Shaping a nanobody against a DUF2384 domain-containing protein

The surface this nanobody covers on its target, a DUF2384 domain-containing protein from Pseudomonadota, is a patch of helices and an adjoining loop, where hydrophobic side chains lie among charged ones.

Target sequence: MLLMMQFDELGYLRSRVEARCASLGIGEERTDAMLDAGFGTSAKATETRLRIVDEMLMLVTDVFGVGRGADWLRHHGETFGGATPLDLATGGLSGVRRVRDHLRILHDVLAD

Starting nanobody: EVQLVESGGGLVQAGGSLRLSCVASGITDSIWFMAWYRQPPGNERDWVATIINGRISYADSVKGRFTVSRDNAKNTLYLQMNSLEPEDTATYYCWDEFDGIWGQGTLVTVSS

The predicted pose of the binder on its target:
Amino acid sequence: MLLMMQFDELGYLRSRVEARCASLGIGEERTDAMLDAGFGTSAKATETRLRIVDEMLMLVTDVFGVGRGADWLRHHGETFGGATPLDLATGGLSGVRRVRDHLRILHDVLAD
Amino acid sequence: EVQLVESGGGLVQAGGSLRLSCVASGITDSIWFMAWYRQPPGNERDWVATIINGRISYADSVKGRFTVSRDNAKNTLYLQMNSLEPEDTATYYCWDEFDGIWGQGTLVTVSS
Repeated sequence: MLLMMQFDELGYLRSRVEARCASLGIGEERTDAMLDAGFGTSAKATETRLRIVDEMLMLVTDVFGVGRGADWLRHHGETFGGATPLDLATGGLSGVRRVRDHLRILHDVLAD
Repeated sequence: EVQLVESGGGLVQAGGSLRLSCVASGITDSIWFMAWYRQPPGNERDWVATIINGRISYADSVKGRFTVSRDNAKNTLYLQMNSLEPEDTATYYCWDEFDGIWGQGTLVTVSS
């Protein structure tokens, strides 16, 4: 029962992430790369990454809106040393954390 | 490509006022996703103000003294600085948050 409830919660969270990715025009391959479906990953590590990705996607739309957020994810600039936010988010946990942390700063500034 | 050019800096006595301009050129709506930063001599860049989608926020040190405004027809962002203090001495930069691009800066010197 508890194990099935945990899978159901991760399943709902993963489905939400996939839907947000689709709305931002992020293809299935890049979505899978962000979620680190790699061999041997623990359930806790998978959940942690999934929650960070979920937060990042929510912040993209909150700060920039869906249309401009999709464009921002693909834009080269000095913010990430010439890398796009989407490339960082698909490159590993540290990359998605950098993008999420940047967006948190913007969100917090604008909440004031 | 987007370019940002600041102007309006100069020497002013404490208690005085200056109005800085940041003209955005190129194919951009970037005036809606901007910030002002400043770099005091020998120090790191400090955040001053942000405007994103009509939401404006200010650093505590400038609240009530500095005001951001924009002229959409001229693609220009303004920083009105009143009640200037010697610690406001800095090179002021506009930052395009969406494109990740800095202007070249304009020097403000406030004498006591």

Every structure here, and every verdict on whether binding rises, falls or holds, is computed rather than measured. Numbering is sequential along each chain and follows no antibody scheme.

At the start, the binder's CDR1 meets target F64 and R68, CDR2 lies over target V109 and L110, and CDR3 reaches from the helices to the target loop around E78. Each candidate alters the working design, the best so far, and is compared with it.

1. Does G100V improve binding to the target? Prediction: No, a large regression. Binder G100 in CDR3 forms a backbone-to-backbone hydrogen bond with target E78, and with valine no reliable binding arrangement emerges. Glycine's small size and flexibility may be what lets the backbones meet.

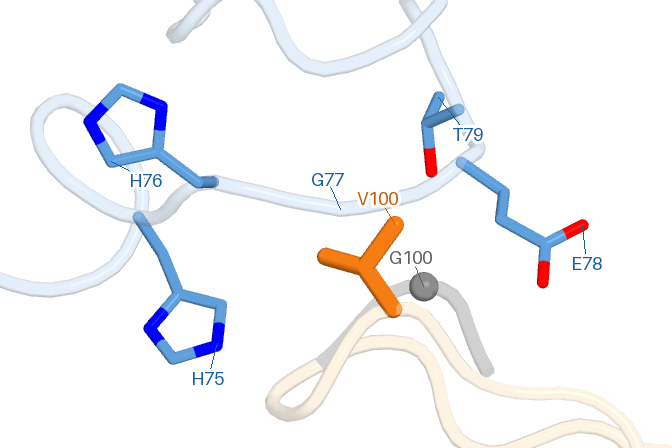
G100V laid onto the earlier design's pose, with the old residue gray, the new side chain orange and target H75 through T79 blue. The close-ups each come from a single predicted structure, whose polar contacts are dashed; only those that persist from model to model count as bonds in the text.

2. Does N53S+R55I show enhanced affinity over the working design? Prediction: No, greatly diminished. In CDR2, N53 only grazes target V63 and F64, while R55 hydrogen-bonds to the backbone of target D62 and rests against L110. The candidate cannot be placed confidently, and either change could be responsible.

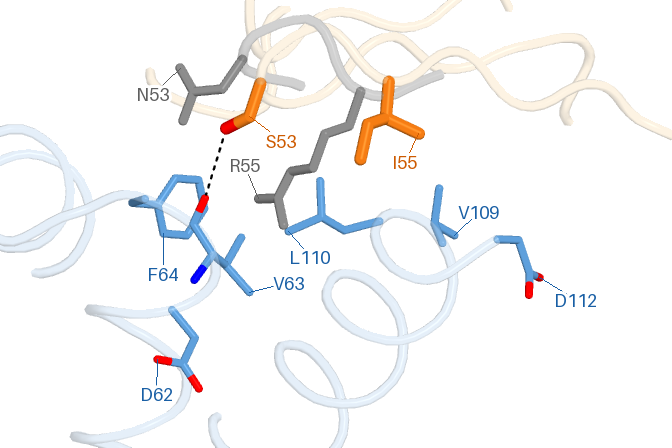
N53S+R55I near target D62, V63, F64 and L110.

3. Gain, loss or no change from T50L+G100Q? Prediction: Loss. T50 in CDR2 touches target V109, and binder G100 supplies the backbone bond to target E78. With both enlarged, the nanobody's placement becomes uncertain, possibly through crowding at either site.

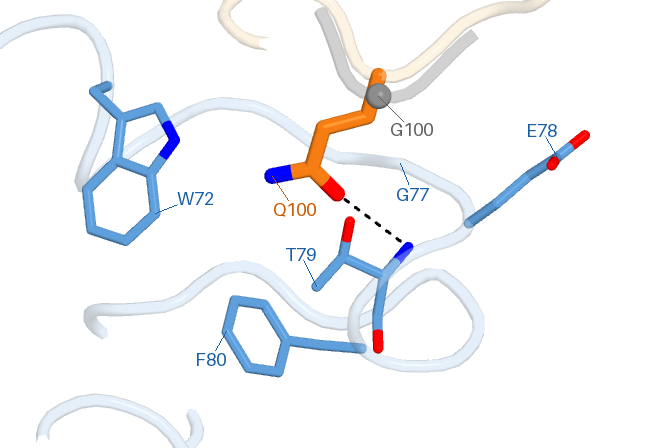
G100Q with target W72, G77, E78 and T79.

4. Is I52F+D99L an improvement in binding? Prediction: No, a severe regression. I52 in CDR2 leans on target L110, and D99 in CDR3 hydrogen-bonds to target H75. One change adds bulk and the other removes a polar group, and together they leave no convincing complex.

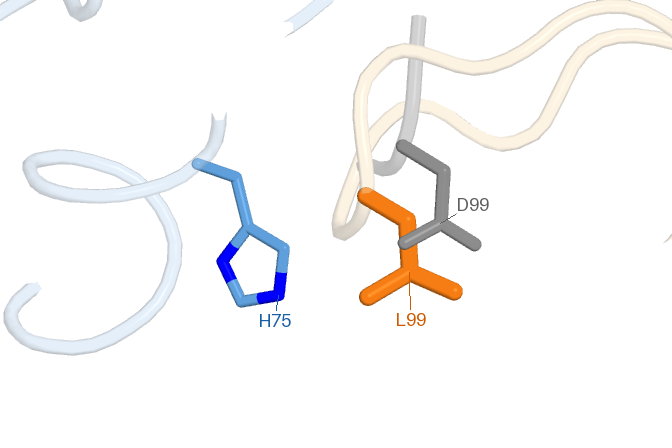
D99L beside target H75.

5. Does R55K enhance affinity? Prediction: Yes, enhanced. Lysine keeps this CDR2 position against target L110 but gives up arginine's bond to the D62 backbone. Binder I52 gains contact with target L106 and V109, while V109 loses its contact with binder W47 and its backbone bond to binder S57. A better-seated I52 may outweigh those losses. R55K is carried forward.

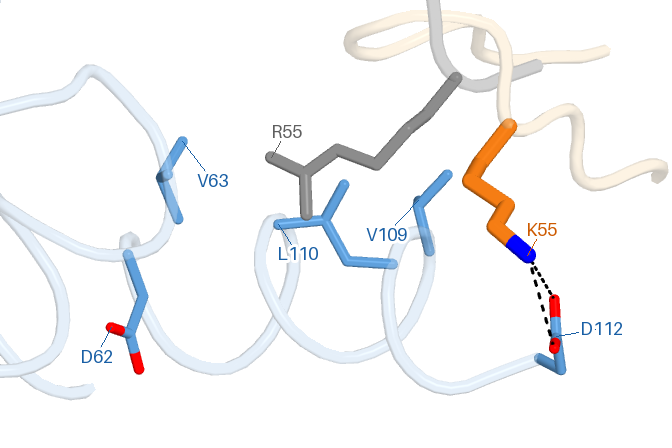
R55K with target D62, V109 and L110.

6. Gain, loss or no change from G100Y? Prediction: A heavy loss. A large aromatic residue replaces the CDR3 glycine bonded to target E78, and the nanobody no longer settles into a clear position. As with valine, the side chain probably obstructs the close backbone approach.

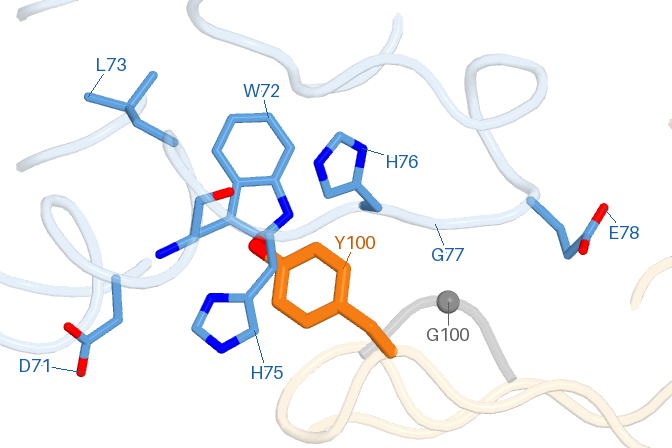
G100Y with target W72, H75, G77 and E78.

7. Does D99Y+G100S bind the target better? Prediction: No, much worse. In the working design, these CDR3 neighbours lie against target H75 and bond to the E78 backbone, respectively. The candidate has no dependable binding mode. Even serine may be unwelcome at position 100, but the accompanying tyrosine prevents that conclusion.

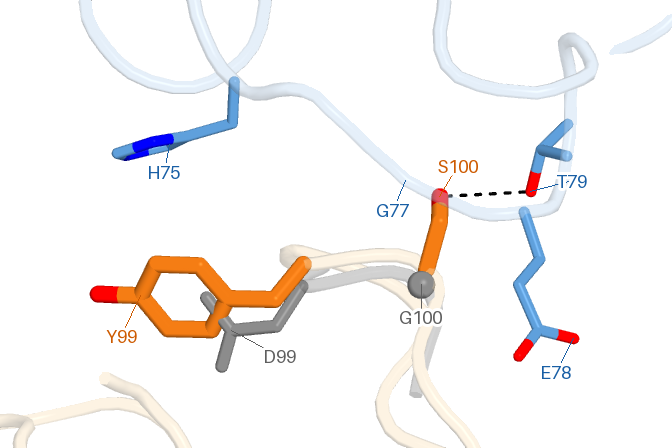
D99Y+G100S beside target H75, G77, E78 and T79.

8. Does F98M show higher affinity than the working design? Prediction: Yes, higher. Methionine occupies the same CDR3 site as phenylalanine, among target F64, R68, D71 and W72. Next door, binder E97 gains contact with target F64 and hydrogen-bonds to W72 through both backbone and side chain. A flexible hydrophobic chain may let the loop settle better than a rigid ring does. F98M is kept.

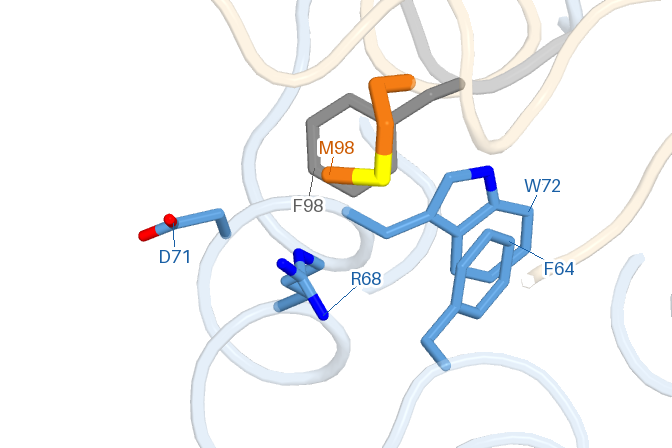
F98M among target F64, R68, D71 and W72.

9. Gain, loss or no change from W95P+D99Y? Prediction: A large loss. In CDR3, W95 lies against target E78 and T79, whereas proline makes no lasting contact. Tyrosine rests on target H75, which D99 now only brushes, but binder E97 loses its contact with target F64 and its side-chain bond to W72. Losing the broad tryptophan ring is a plausible cause, though the changes are not tested separately.

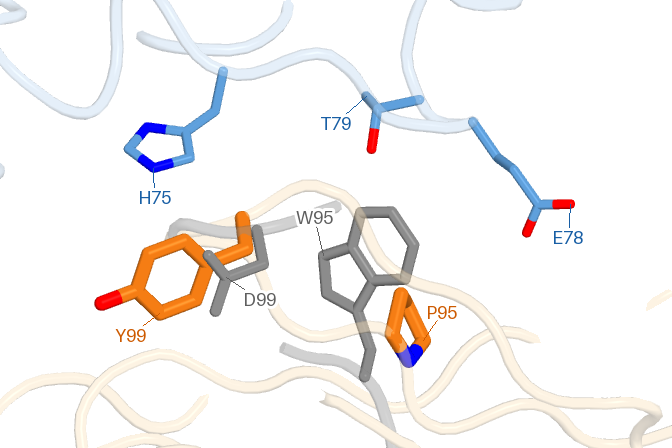
W95P+D99Y with target H75, E78 and T79.

10. Does D29E represent an improvement? Prediction: No, a major regression. D29 in CDR1 both nestles against target R68 and forms a salt bridge with it, while glutamate keeps only the bridge. The longer side chain may spoil the close fit, although so small a contact difference hardly explains the size of the drop.

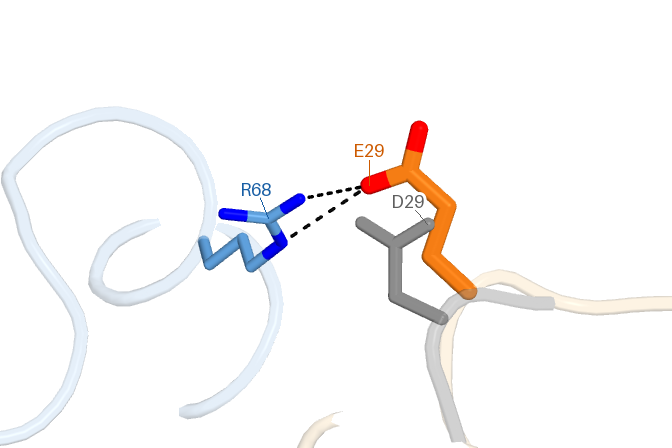
D29E beside target R68.

11. Is affinity enhanced by S57R+G100S? Prediction: No, sharply diminished. S57 in CDR2 touches target V109 and hydrogen-bonds to D112, and binder G100 still holds the target E78 backbone. Arginine could in principle suit the acidic D112, but no trustworthy arrangement results. The earlier glycine replacements cast suspicion on G100S without clearing S57R.

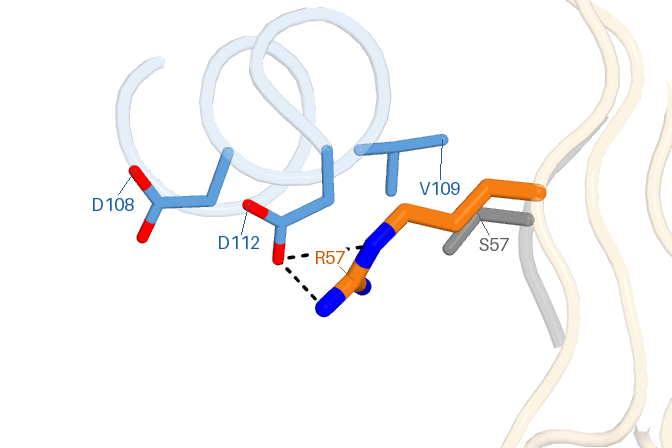
S57R with target D108, V109 and D112.

12. Gain, loss or no change from I52N? Prediction: A steep loss. I52 in CDR2 sits in a hydrophobic cluster of target V63, L106, V109 and L110. With asparagine, similar in size but polar, the complex is poorly defined, probably because those side chains offer an amide no hydrogen-bonding partner.

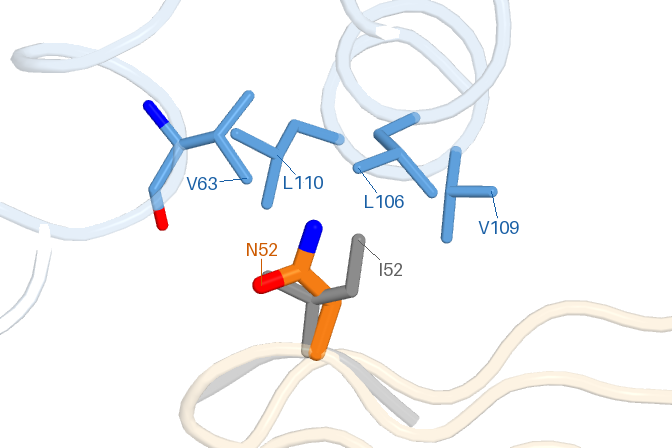
I52N laid onto the earlier design's pose, among target V63, L106, V109 and L110.

13. Does I52F alone improve binding? Prediction: No, a large regression. Phenylalanine is hydrophobic like the isoleucine it replaces in that cluster, yet the nanobody finds no secure placement. Shape evidently matters too, and the flat ring is likely too bulky.

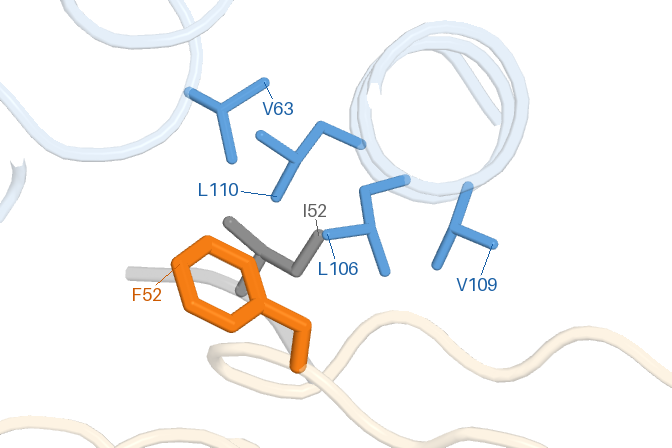
I52F among target V63, L106, V109 and L110.

14. Does N53R+G100D raise affinity above the working design's? Prediction: No, it falls far below. N53 in CDR2 now skims target R68, while G100 in CDR3 bonds to target E78. The candidate cannot be positioned reliably. Each change puts like charges near each other, so repulsion could add to the cost of losing glycine.

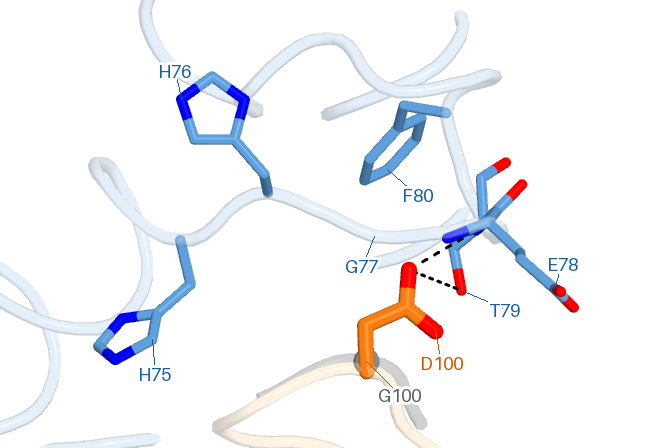
G100D with target H75 through F80.

15. Gain, loss or no change from M98S? Prediction: A severe loss. M98 in CDR3 fills the space among target F64, R68, D71 and W72, and with serine no clear binding mode survives. A short polar side chain presumably leaves empty what methionine and phenylalanine both occupy.

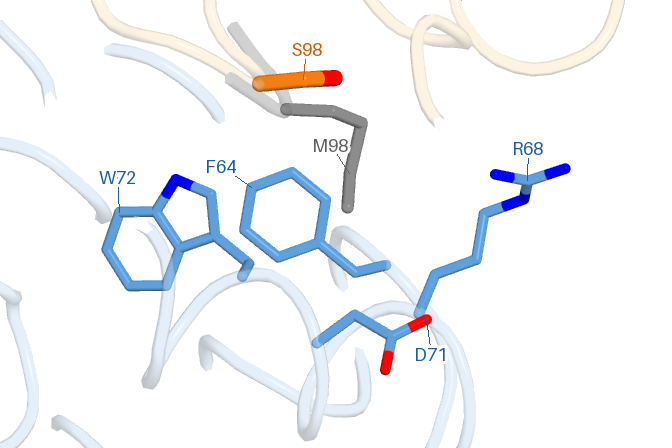
M98S among target F64, R68, D71 and W72.

16. Does S30G+S57K improve binding? Prediction: Yes, an improvement. Position 30 in CDR1 has no persistent target contact before or after. In CDR2, lysine stays against target V109 and D112 and replaces serine's hydrogen bond to D112 with a salt bridge. Binder W32 also gains contact with target R68, and binder N53 bonds to the target V63 backbone. The charge pair is an appealing explanation, but glycine may help by letting CDR1 adjust. Both changes are kept.

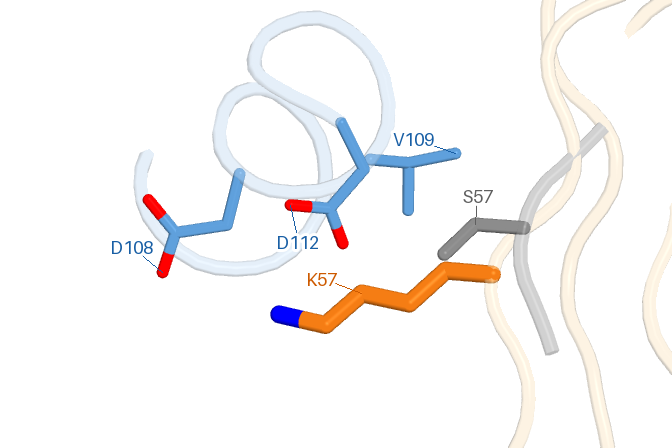
S57K with target D108, V109 and D112.

The best design overall carries S30G+R55K+S57K+F98M. Its interface is modelled with confidence, and it is predicted to bind far better than the starting nanobody.

Final sequence: EVQLVESGGGLVQAGGSLRLSCVASGITDGIWFMAWYRQPPGNERDWVATIINGKIKYADSVKGRFTVSRDNAKNTLYLQMNSLEPEDTATYYCWDEMDGIWGQGTLVTVSS

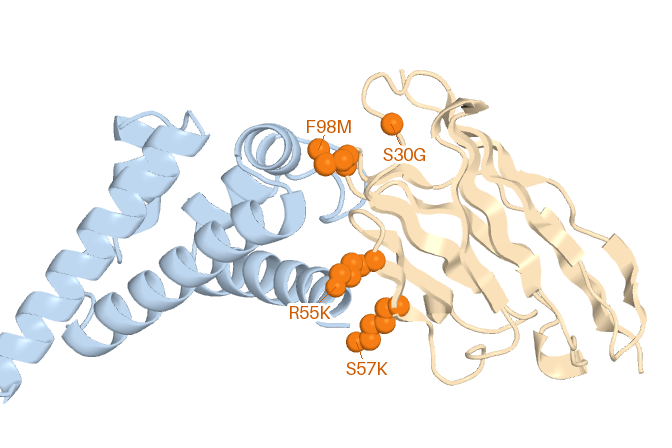
The whole final complex, with the target pale blue, the binder pale orange and S30G+R55K+S57K+F98M as orange spheres.

What, then, does this target want from a binder? The predictions favor two well-fitted hydrophobic anchors: isoleucine at binder position 52, against target V63, L106, V109 and L110, and methionine at 98, among target F64, R68, D71 and W72. Along the target loop, they favor glycine at binder position 100 for the backbone bond to E78, and probably tryptophan at 95.

Polar contacts surround these anchors. The models prefer aspartate to glutamate at binder position 29, facing target R68, and lysine to arginine at 55. Lysine at 57 pairs with target D112, though its benefit is seen only together with S30G. Binder E97 hydrogen-bonds to target W72 and H102, but is never varied.

The predictions argue against replacing the binder's G100, putting a polar or bulky aromatic residue at 52, or shrinking 98 to a small polar one. Keeping the charge or the hydrophobic character is not always enough here, since length and shape also appear to decide the fit.